# Redesigning a Nanobody Surface Against a DUF493 Family Protein

On one strand of this target sits a tyrosine, an aromatic side chain with a polar tip, flanked by lysines and small polar residues. A binder that settles here has to satisfy greasy, polar and positively charged surface all at once.

The target is a DUF493 family protein from Crocinitomicaceae, and the sequence used may be only one domain of it. The binder is a nanobody, a single antibody domain that makes contact through three loops (CDR1, CDR2 and CDR3) and parts of its framework. Both chains are numbered sequentially.

Target sequence: MDDRFEKLRELLENLNYPSVYMYKFIVKQDPNKVAEIKKCFNESAEITTKPSKNGNYISVSVKEMMLNSEAIIERYKAVGQIDNVITL

Starting nanobody sequence: QVKLEESGGGLVQAGGSLRLSCAASGRSFSRYAMGWFRQTPGKERELVAAISAGIGIPHYADSVKGRFTISRDNAKSTVYLQMNSLKPEDTAVYYCAAFSEETGEEYWGPGTQVTVSS

In silico complex, binder last:
Amino acid sequence: MDDRFEKLRELLENLNYPSVYMYKFIVKQDPNKVAEIKKCFNESAEITTKPSKNGNYISVSVKEMMLNSEAIIERYKAVGQIDNVITL
Amino acid sequence: QVKLEESGGGLVQAGGSLRLSCAASGRSFSRYAMGWFRQTPGKERELVAAISAGIGIPHYADSVKGRFTISRDNAKSTVYLQMNSLKPEDTAVYYCAAFSEETGEEYWGPGTQVTVSS
């Protein structure tokens, strides 16, 4: 089993579902990266962006209604396939 | 404010290993996501590996998966990059970075040179 998510899964199983979950990522200022992230989430997900204080990066916040912990882990795995994305 | 300082760079033959360390001074290290970036002359910095705040979820660039391992020690305010099976194309200046979701702040170290000879 992929050990890197086991601790996260345990924490997520303590939440009540369904629940709105907020993901946060950092990307270089590149609108294509924001679009790549958006494709990992349902059409109804709310995405907001905010430039970093230094202006070199964009913070991307995604709110999505999540049905269970495994769905959340699948989102992290999907975004993890995108180059140059930092998960917060 | 956070200050970052890399160490562990140097010259190594292809197939060899190096371990980079990044010591952080300042408050609240455990609340920062940490990353290692690298840059060659004439190119943009690229992400090599990152590790989230808290329990430490790692992510890697495809070019280093299986060879590099990122880890963090929150008690020592330090992040590490274990680099194995080094290739000449890994030659670059490696930078440590810290990112705060709370403040939107980003901090960078001065960088350390890694040179892999063939």
């Amino acid at each position: 089993m992929d050990d890197r998510f086991e601790k996260l899964r345990e924490l997520l199983e303590n939440l009540n579902y369904p629940s709105v979950y907020m993901y946060k990522f950092i990307v270089k200022q590149d609108p294509n990266k924001v679009a790549e992230i958006k494709k990992c989430f349902n059409e109804s997900a709310e995405i907001t962006t905010k430039p970093s204080k230094n202006g070199n990066y964009i913070s991307v916040s995604v709110k999505e209604m999540m049905l269970n912990s495994e769905a959340i882990i699948e989102r992290y795995k999907a975004v993890g396939q995108i180059d140059n994305v930092i998960t917060l | 404010q956070v200050k970052l300082e890399e160490s562990g760079g140097g010259l190594v033959q292809a197939g060899g290993s190096l371990r980079l360390s990044c010591a952080a001074s300042g408050r609240s290290f455990s609340r920062y996501a940490m990353g290692w970036f690298r840059q060659t002359p004439g190119k943009e910095r690229e992400l090599v590996a990152a590790i989230s705040a808290g329990i430490g979820i790692p992510h890697y660039a495809d070019s280093v998966k299986g060879r590099f391992t990122i880890s963090r020690d929150n008690a020592k305010s330090t992040v590490y990059l274990q680099m194995n099976s080094l290739k000449p194309e890994d030659t670059a200046v490696y930078y440590c970075a810290a990112f705060s979701e709370e403040t939107g702040e980003e901090y960078w170290g001065p960088g350390t040179q890694v040179t892999v000879s063939s």

The tyrosine is target Y57. In the starting model, binder residues F99, E106 and W108 all lay against it. Nearby, binder E105 formed a salt bridge with target K53. At the other side of the site, binder I55, I57 and P58 in CDR2 met a target helix carrying R4, F5, L8 and L11.

Every structure here is a prediction, and every change in binding was computed by a model that scored those predicted interfaces; nothing was measured. Each trial altered the best design so far, called the current lead, which at first was the starting nanobody.

## Trial 1: I57->F and G104->D

Two mutations were made together. Binder I57, in CDR2, packed against target F5 and L8. Binder G104, in CDR3, had no side chain to offer, but its backbone hydrogen-bonded to the backbone of target K53.

The likely effect of I57->F with G104->D was that predicted binding got weaker, so the current lead stayed as it was. The model found no reliable placement for the variant, leaving no new contacts to read. One mutation or both may be responsible; this trial cannot say.

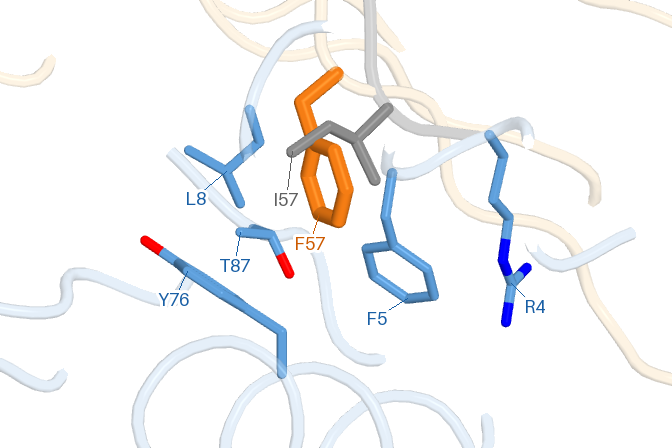
Close-up of I57->F near target R4, F5, L8, Y76 and T87, with the old side chain in gray, the new one in orange and the target's residues in blue. In every panel, a dashed line is a polar contact in that particular model; the text counts only contacts that most of the models share.

## Trial 2: I55->L

Binder I55, in CDR2, rested on target K7, L8 and L11. Leucine is an isomer of isoleucine, equally greasy but branched differently.

Predicted affinity following I55->L turned out about unchanged, and the mutation was not carried forward. L55 kept L8 but lost K7 and L11. Around it, binder I57 exchanged F5 for T87, while binder F37 and L47 lost contact with target I86. A plausible reason for the small effect is that size and greasiness hardly changed.

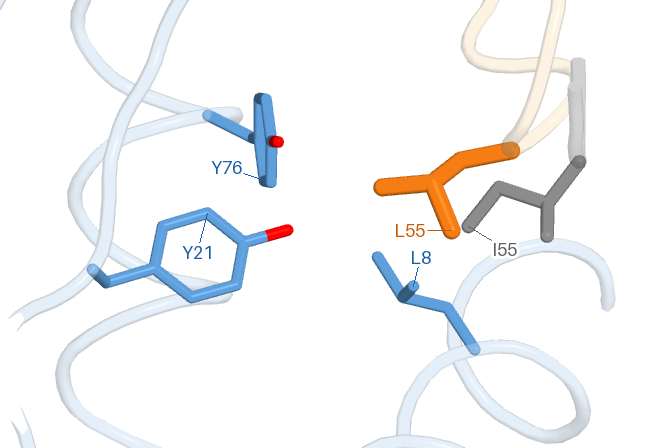
Close-up of I55->L near target L8, Y21 and Y76, with the old binder laid onto the new pose.

## Trial 3: I55->Y

The same CDR2 position was given an aromatic side chain with a polar hydroxyl. In the current lead, binder I55 still touched target K7, L8 and L11.

Following I55->Y, the binder was predicted to bind the target about as strongly as before, so isoleucine stayed. Y55 held on to L8 and L11 and gave up K7, while neighboring binder I57 lost L8. Tyrosine's ring can still cover greasy leucines, which may be why the swap cost so little.

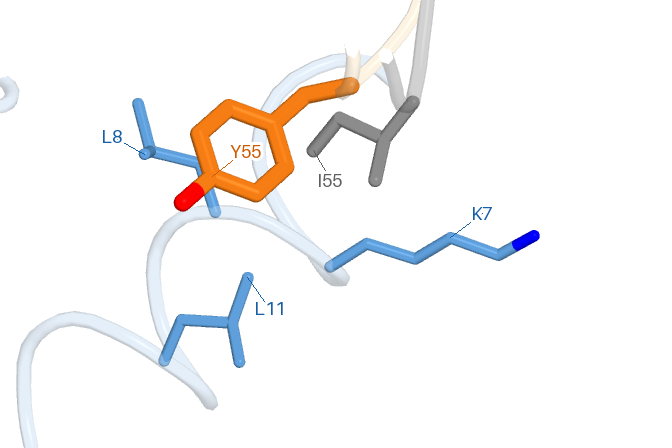
Close-up of I55->Y near target K7, L8 and L11.

## Trial 4: E101->W

Binder E101, in CDR3, lay against target K24, a positively charged strand residue. Tryptophan replaces its negative charge with a large aromatic surface.

Predicted affinity annotation (E101->W): decline from the running best. The current lead kept its glutamate. No dependable pose emerged for the variant, so its contacts are unknown. The loss of a negative charge beside a lysine is one likely contributor.

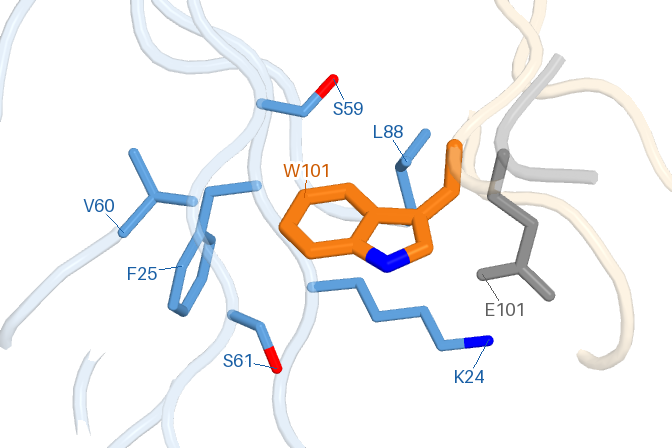
Close-up of E101->W near target K24, F25, S59, V60, S61 and L88.

## Trial 5: G104->N

Binder G104, in CDR3, touched the target only through the backbone hydrogen bond with K53. Asparagine adds a short, uncharged side chain able to hydrogen-bond.

The predicted effect of G104->N on binding was positive, and N104 became part of the current lead. The backbone pairing with K53 survived. The new side chain also packed against target K50 and S52 and hydrogen-bonded to the backbone of P51. The likely gain is that a polar side chain now made contacts where glycine had none to make.

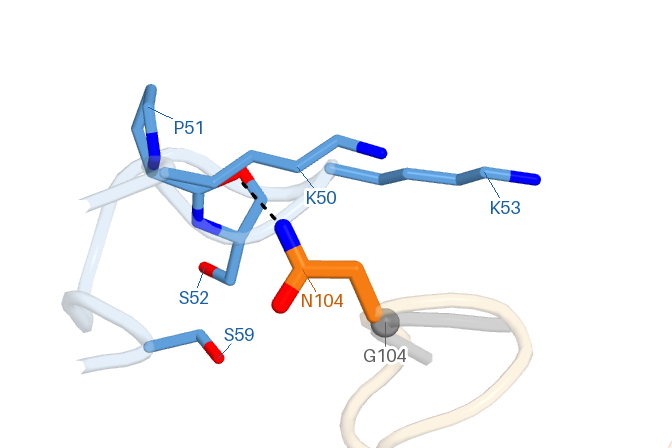
Close-up of G104->N near target K50, P51, S52, K53 and S59.

## Trial 6: A33->Y

Binder A33, in CDR1, made a small contact with target L88, the last residue of the target chain. Tyrosine is far larger and brings both a ring and a hydroxyl.

After A33->Y, the predicted affinity for the target was about the same, and alanine was retained. Y33 touched K24 as well as L88, but the whole pose shifted. Binder A50 moved from I86 to L88, I55 gained L15 and P58 gained L11, while L47 lost N84 and binder S52 lost T87. The new contacts may simply have been offset by those given up.

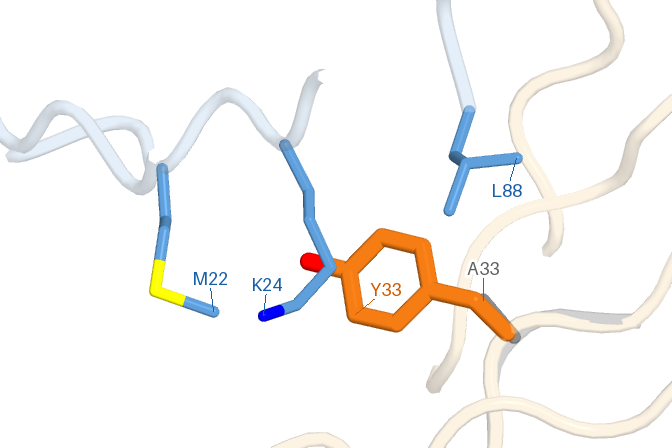
Close-up of A33->Y near target M22, K24 and L88, with the old binder laid onto the new pose.

## Trial 7: S52->E

Binder S52, in CDR2, is small and polar, and it packed against target T87. Glutamate is longer and carries a negative charge.

The likely effect of S52->E was that predicted binding got much weaker, so the serine remained. The model could not place this variant reliably. A bulkier, charged side chain may suit poorly a spot that had held a small neutral one against a threonine.

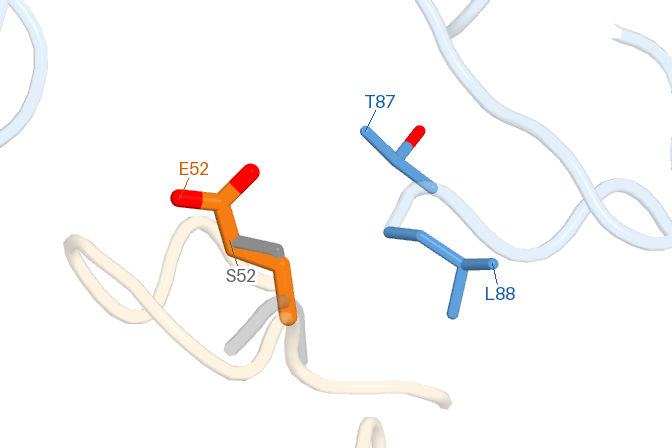
Close-up of S52->E near target T87 and L88.

## Trial 8: E101->D

In the current lead, binder E101 both packed against target K24 and formed a salt bridge with it. Aspartate has the same charge on a side chain one carbon shorter.

Predicted affinity following E101->D turned out higher, and D101 was carried forward. It kept the packing and the salt bridge with K24 and added contact with L88. The shorter acid seems to preserve the charge pairing while fitting this spot a little better, though that is an inference.

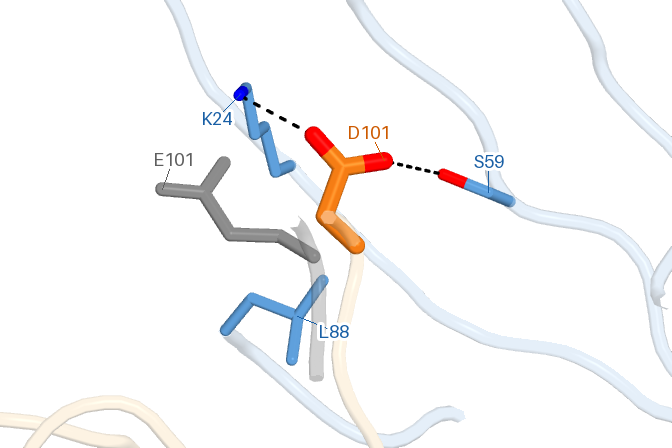
Close-up of E101->D near target K24, S59 and L88.

## Trial 9: A33->V

Binder A33, in CDR1, still met target L88. Valine adds a little greasy bulk and no polar group.

Following A33->V, the binder was predicted to bind the target much more weakly, and alanine stayed in the current lead. The variant had no trustworthy pose. Size alone is a poor explanation, since the much larger tyrosine left the prediction about level at this position. The contacts do not account for the result.

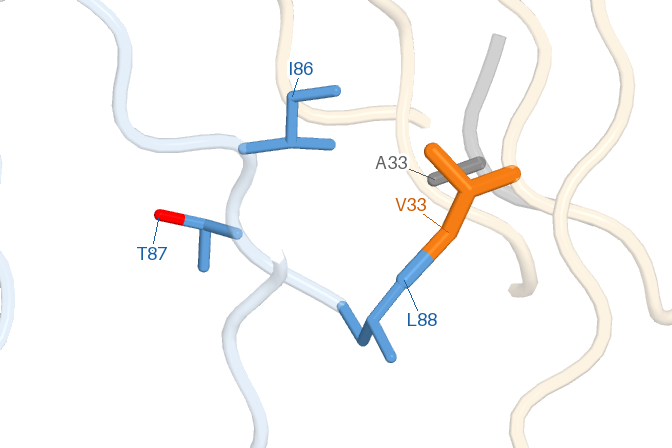
Close-up of A33->V near target I86, T87 and L88.

## Trial 10: P58->E and F99->L

These two mutations were tested together. Binder P58, in CDR2, packed against target R4, and its backbone hydrogen-bonded to that residue. Binder F99, in CDR3, packed against target I26, Y57 and I86.

Predicted affinity annotation (P58->E with F99->L): decline from the running best. Neither was kept. E58 only grazed R4, without the hydrogen bond, and L99 held I26 and I86 but lost Y57. Elsewhere, binder I57 gained T87, I55 lost K7, and H59 lost its hydrogen bond to the backbone of G80. Lost contact at both positions may have contributed, but the trial cannot divide the blame.

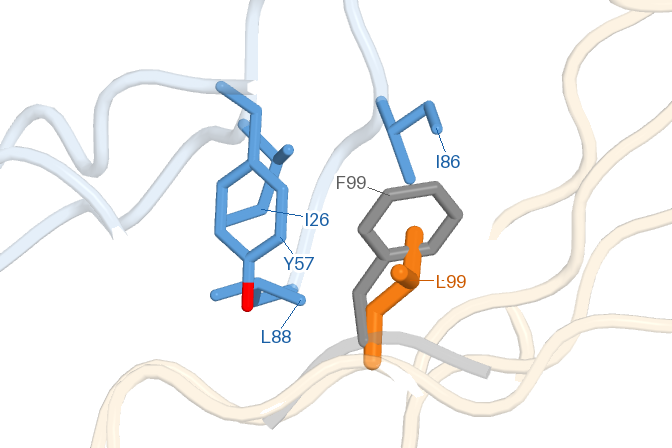
Close-up of F99->L near target I26, Y57, I86 and L88.

## Trial 11: H59->Y

Binder H59, in CDR2, packed against target G80 and its side chain hydrogen-bonded to that residue's backbone. Tyrosine offers a larger aromatic surface and keeps a polar group.

The predicted effect of H59->Y on binding was positive, and Y59 joined the current lead. It packed against target D83 and N84 and hydrogen-bonded to the backbone of N84. In exchange, binder I55 lost K7 and P58 lost its backbone hydrogen bond to R4. Tyrosine's combination of ring and hydroxyl probably suits this mixed surface.

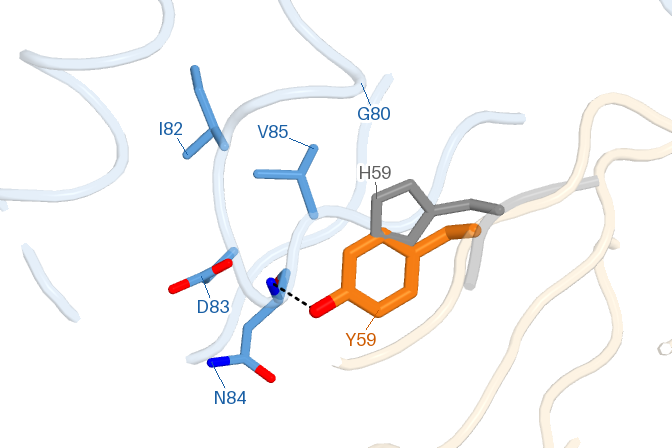
Close-up of H59->Y near target G80, I82, D83, N84 and V85.

## Trial 12: E106->D

Binder E106, in CDR3, hydrogen-bonded to target S52 and N56 and packed against N54 and Y57. Aspartate keeps the charge but shortens the reach.

After E106->D, the predicted affinity for the target was far lower, and glutamate stayed. No steady pose was found, so the lost contacts cannot be itemized. Because the charge is unchanged, the missing length is the likelier problem.

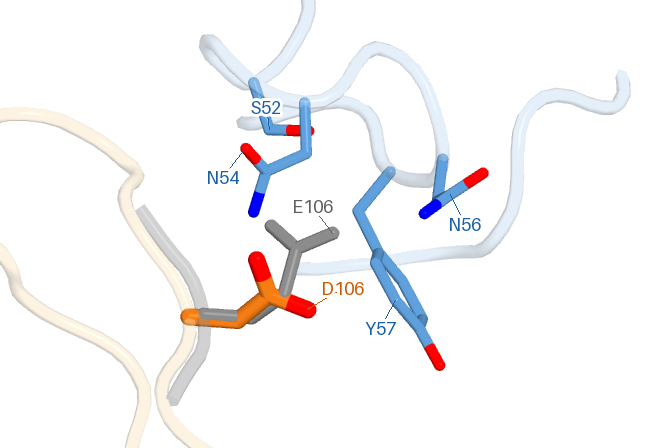
Close-up of E106->D near target S52, N54, N56 and Y57, with the variant laid onto the earlier design's pose.

## Trial 13: S52->T and G54->S

This CDR2 pair added a methyl group at one position and a small hydroxyl-bearing side chain at the other. Binder S52 packed against target T87 and L88. Binder G54 had no steady contact with the target.

The likely effect of S52->T with G54->S was that predicted binding got stronger, and both mutations were carried forward. T52 kept T87 but not L88, and S54 still had no steady contact. Elsewhere, binder F37 gained I86, L47 gained a backbone hydrogen bond to N84, and I57 gained R4. Against that, A50 lost I86, I57 lost Y76 and Y59 lost D83. The contacts do not show which mutation helped.

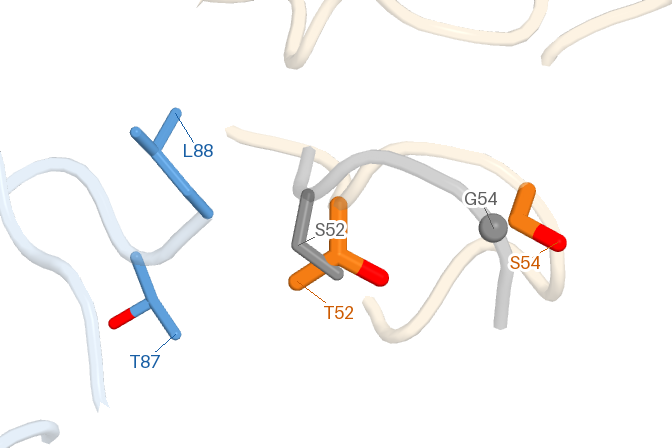
Close-up of S52->T and G54->S near target T87 and L88.

## Trial 14: Y59->L

Binder Y59, in CDR2, now packed against target R4, G80 and T87. Leucine is greasy but has neither the aromatic ring nor the hydroxyl.

Predicted affinity following Y59->L turned out far lower, so tyrosine was kept. L59 made only slight contact with R4 and T87 and none with G80, and neighboring binder I57 lost R4. The smaller side chain probably could not cover the same surface.

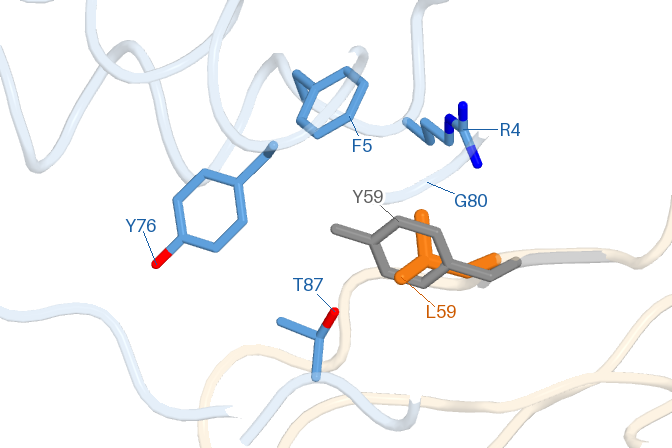
Close-up of Y59->L near target R4, F5, Y76, G80 and T87.

## Trial 15: D101->W

Binder D101, in CDR3, packed against target K24 and held a salt bridge with it. Tryptophan trades that charge for aromatic bulk.

Following D101->W, the binder was predicted to bind the target much more weakly, and the aspartate stayed. The variant's position could not be modelled with confidence. Losing the salt bridge to K24 is a reasonable suspect, though the added bulk may also matter.

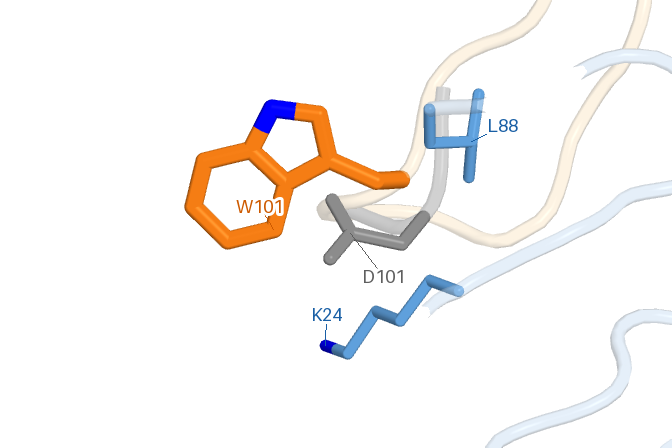
Close-up of D101->W near target K24 and L88, with the variant laid onto the earlier design's pose.

## Trial 16: E106->Y

Binder E106, in CDR3, hydrogen-bonded to target S52 and N54 and packed against Y57. Tyrosine would bring a ring next to that target tyrosine, but no negative charge.

Predicted affinity annotation (E106->Y): a large decline from the running best. Glutamate remained in the current lead. The model gave no firm pose, so any new contacts are unknown. Tyrosine's different size and polarity may not replace what glutamate provides among these polar neighbors.

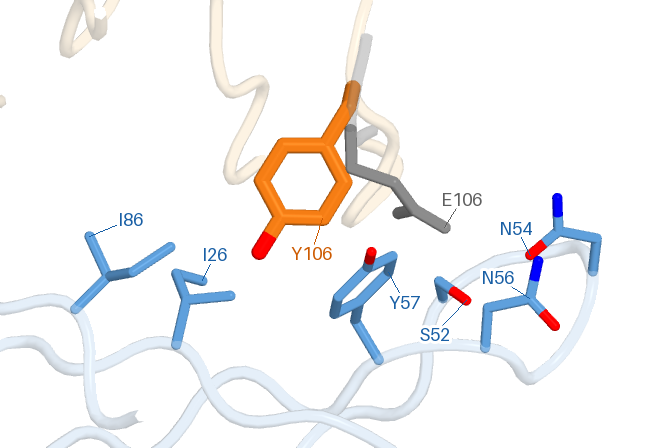
Close-up of E106->Y near target I26, S52, N54, N56, Y57 and I86.

## Trial 17: I57->F

Binder I57, in CDR2, packed against target R4, F5 and L8. Phenylalanine is also greasy, but larger and flat.

The predicted effect of I57->F on binding was strongly negative, and isoleucine was retained. F57 kept F5 and L8 and gained Y76 and T87, but lost R4. Binder D101 gained L88, while Y59 lost both R4 and T87. The larger ring may have disturbed its neighbor Y59, so more contacts at one position did not mean a better interface overall.

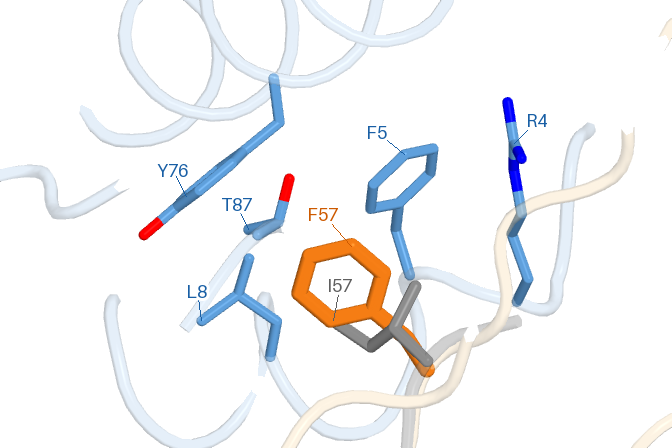
Close-up of I57->F near target R4, F5, L8, Y76 and T87.

## The final design

The best design overall was the lead after trial 13, carrying S52->T, G54->S, H59->Y, E101->D and G104->N. It was predicted to bind far more strongly than the starting nanobody, though whether it binds in reality is unknown.

Final nanobody sequence: QVKLEESGGGLVQAGGSLRLSCAASGRSFSRYAMGWFRQTPGKERELVAAITASIGIPYYADSVKGRFTISRDNAKSTVYLQMNSLKPEDTAVYYCAAFSDETNEEYWGPGTQVTVSS

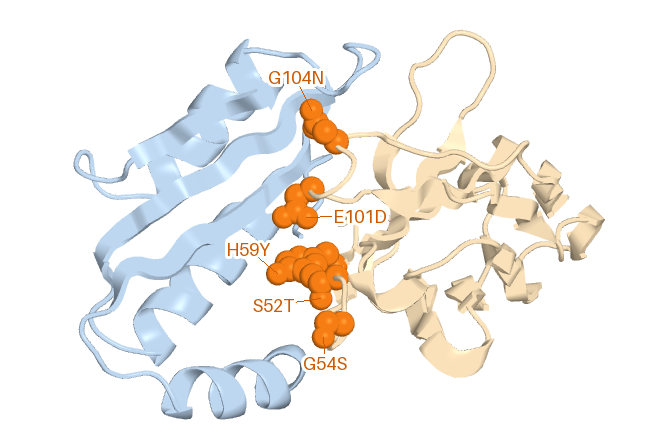
The whole final complex, with the target in pale blue, the binder in pale orange and the side chains that differ from the start as orange spheres.

## What this target wants from a binder

In CDR3, the predictions favor a short acid at binder position 101, facing target K24. Aspartate was preferred to glutamate, and tryptophan lowered the prediction in either background. At 106 they favor glutamate specifically: both a shorter acid and a tyrosine were predicted to be much worse beside target S52, N54 and Y57. At 104, asparagine was favored over glycine, adding contacts around target K50 to K53. Aspartate there was tried only alongside I57->F, so its own effect remains open.

In CDR2, the favored side chain at 59 is tyrosine, which outscored both histidine and leucine. Position 57 favors isoleucine against the target's R4, F5 and L8; phenylalanine was strongly disfavored when tested alone. Position 55 is more forgiving, with isoleucine, leucine and tyrosine predicted to be about equal. At 52, near target T87, small neutral residues look safer than glutamate, although threonine's benefit cannot be separated from that of G54->S.

Some advice must stay tentative. Keeping P58 and F99 is sensible, but they were changed only together. At 33, alanine and tyrosine were about level while valine was much worse, with no clear reason. Overall, the predictions favor matching the target's lysine with a well-sized acid, covering its mixed surface with tyrosine, and avoiding extra bulk that disturbs neighboring contacts.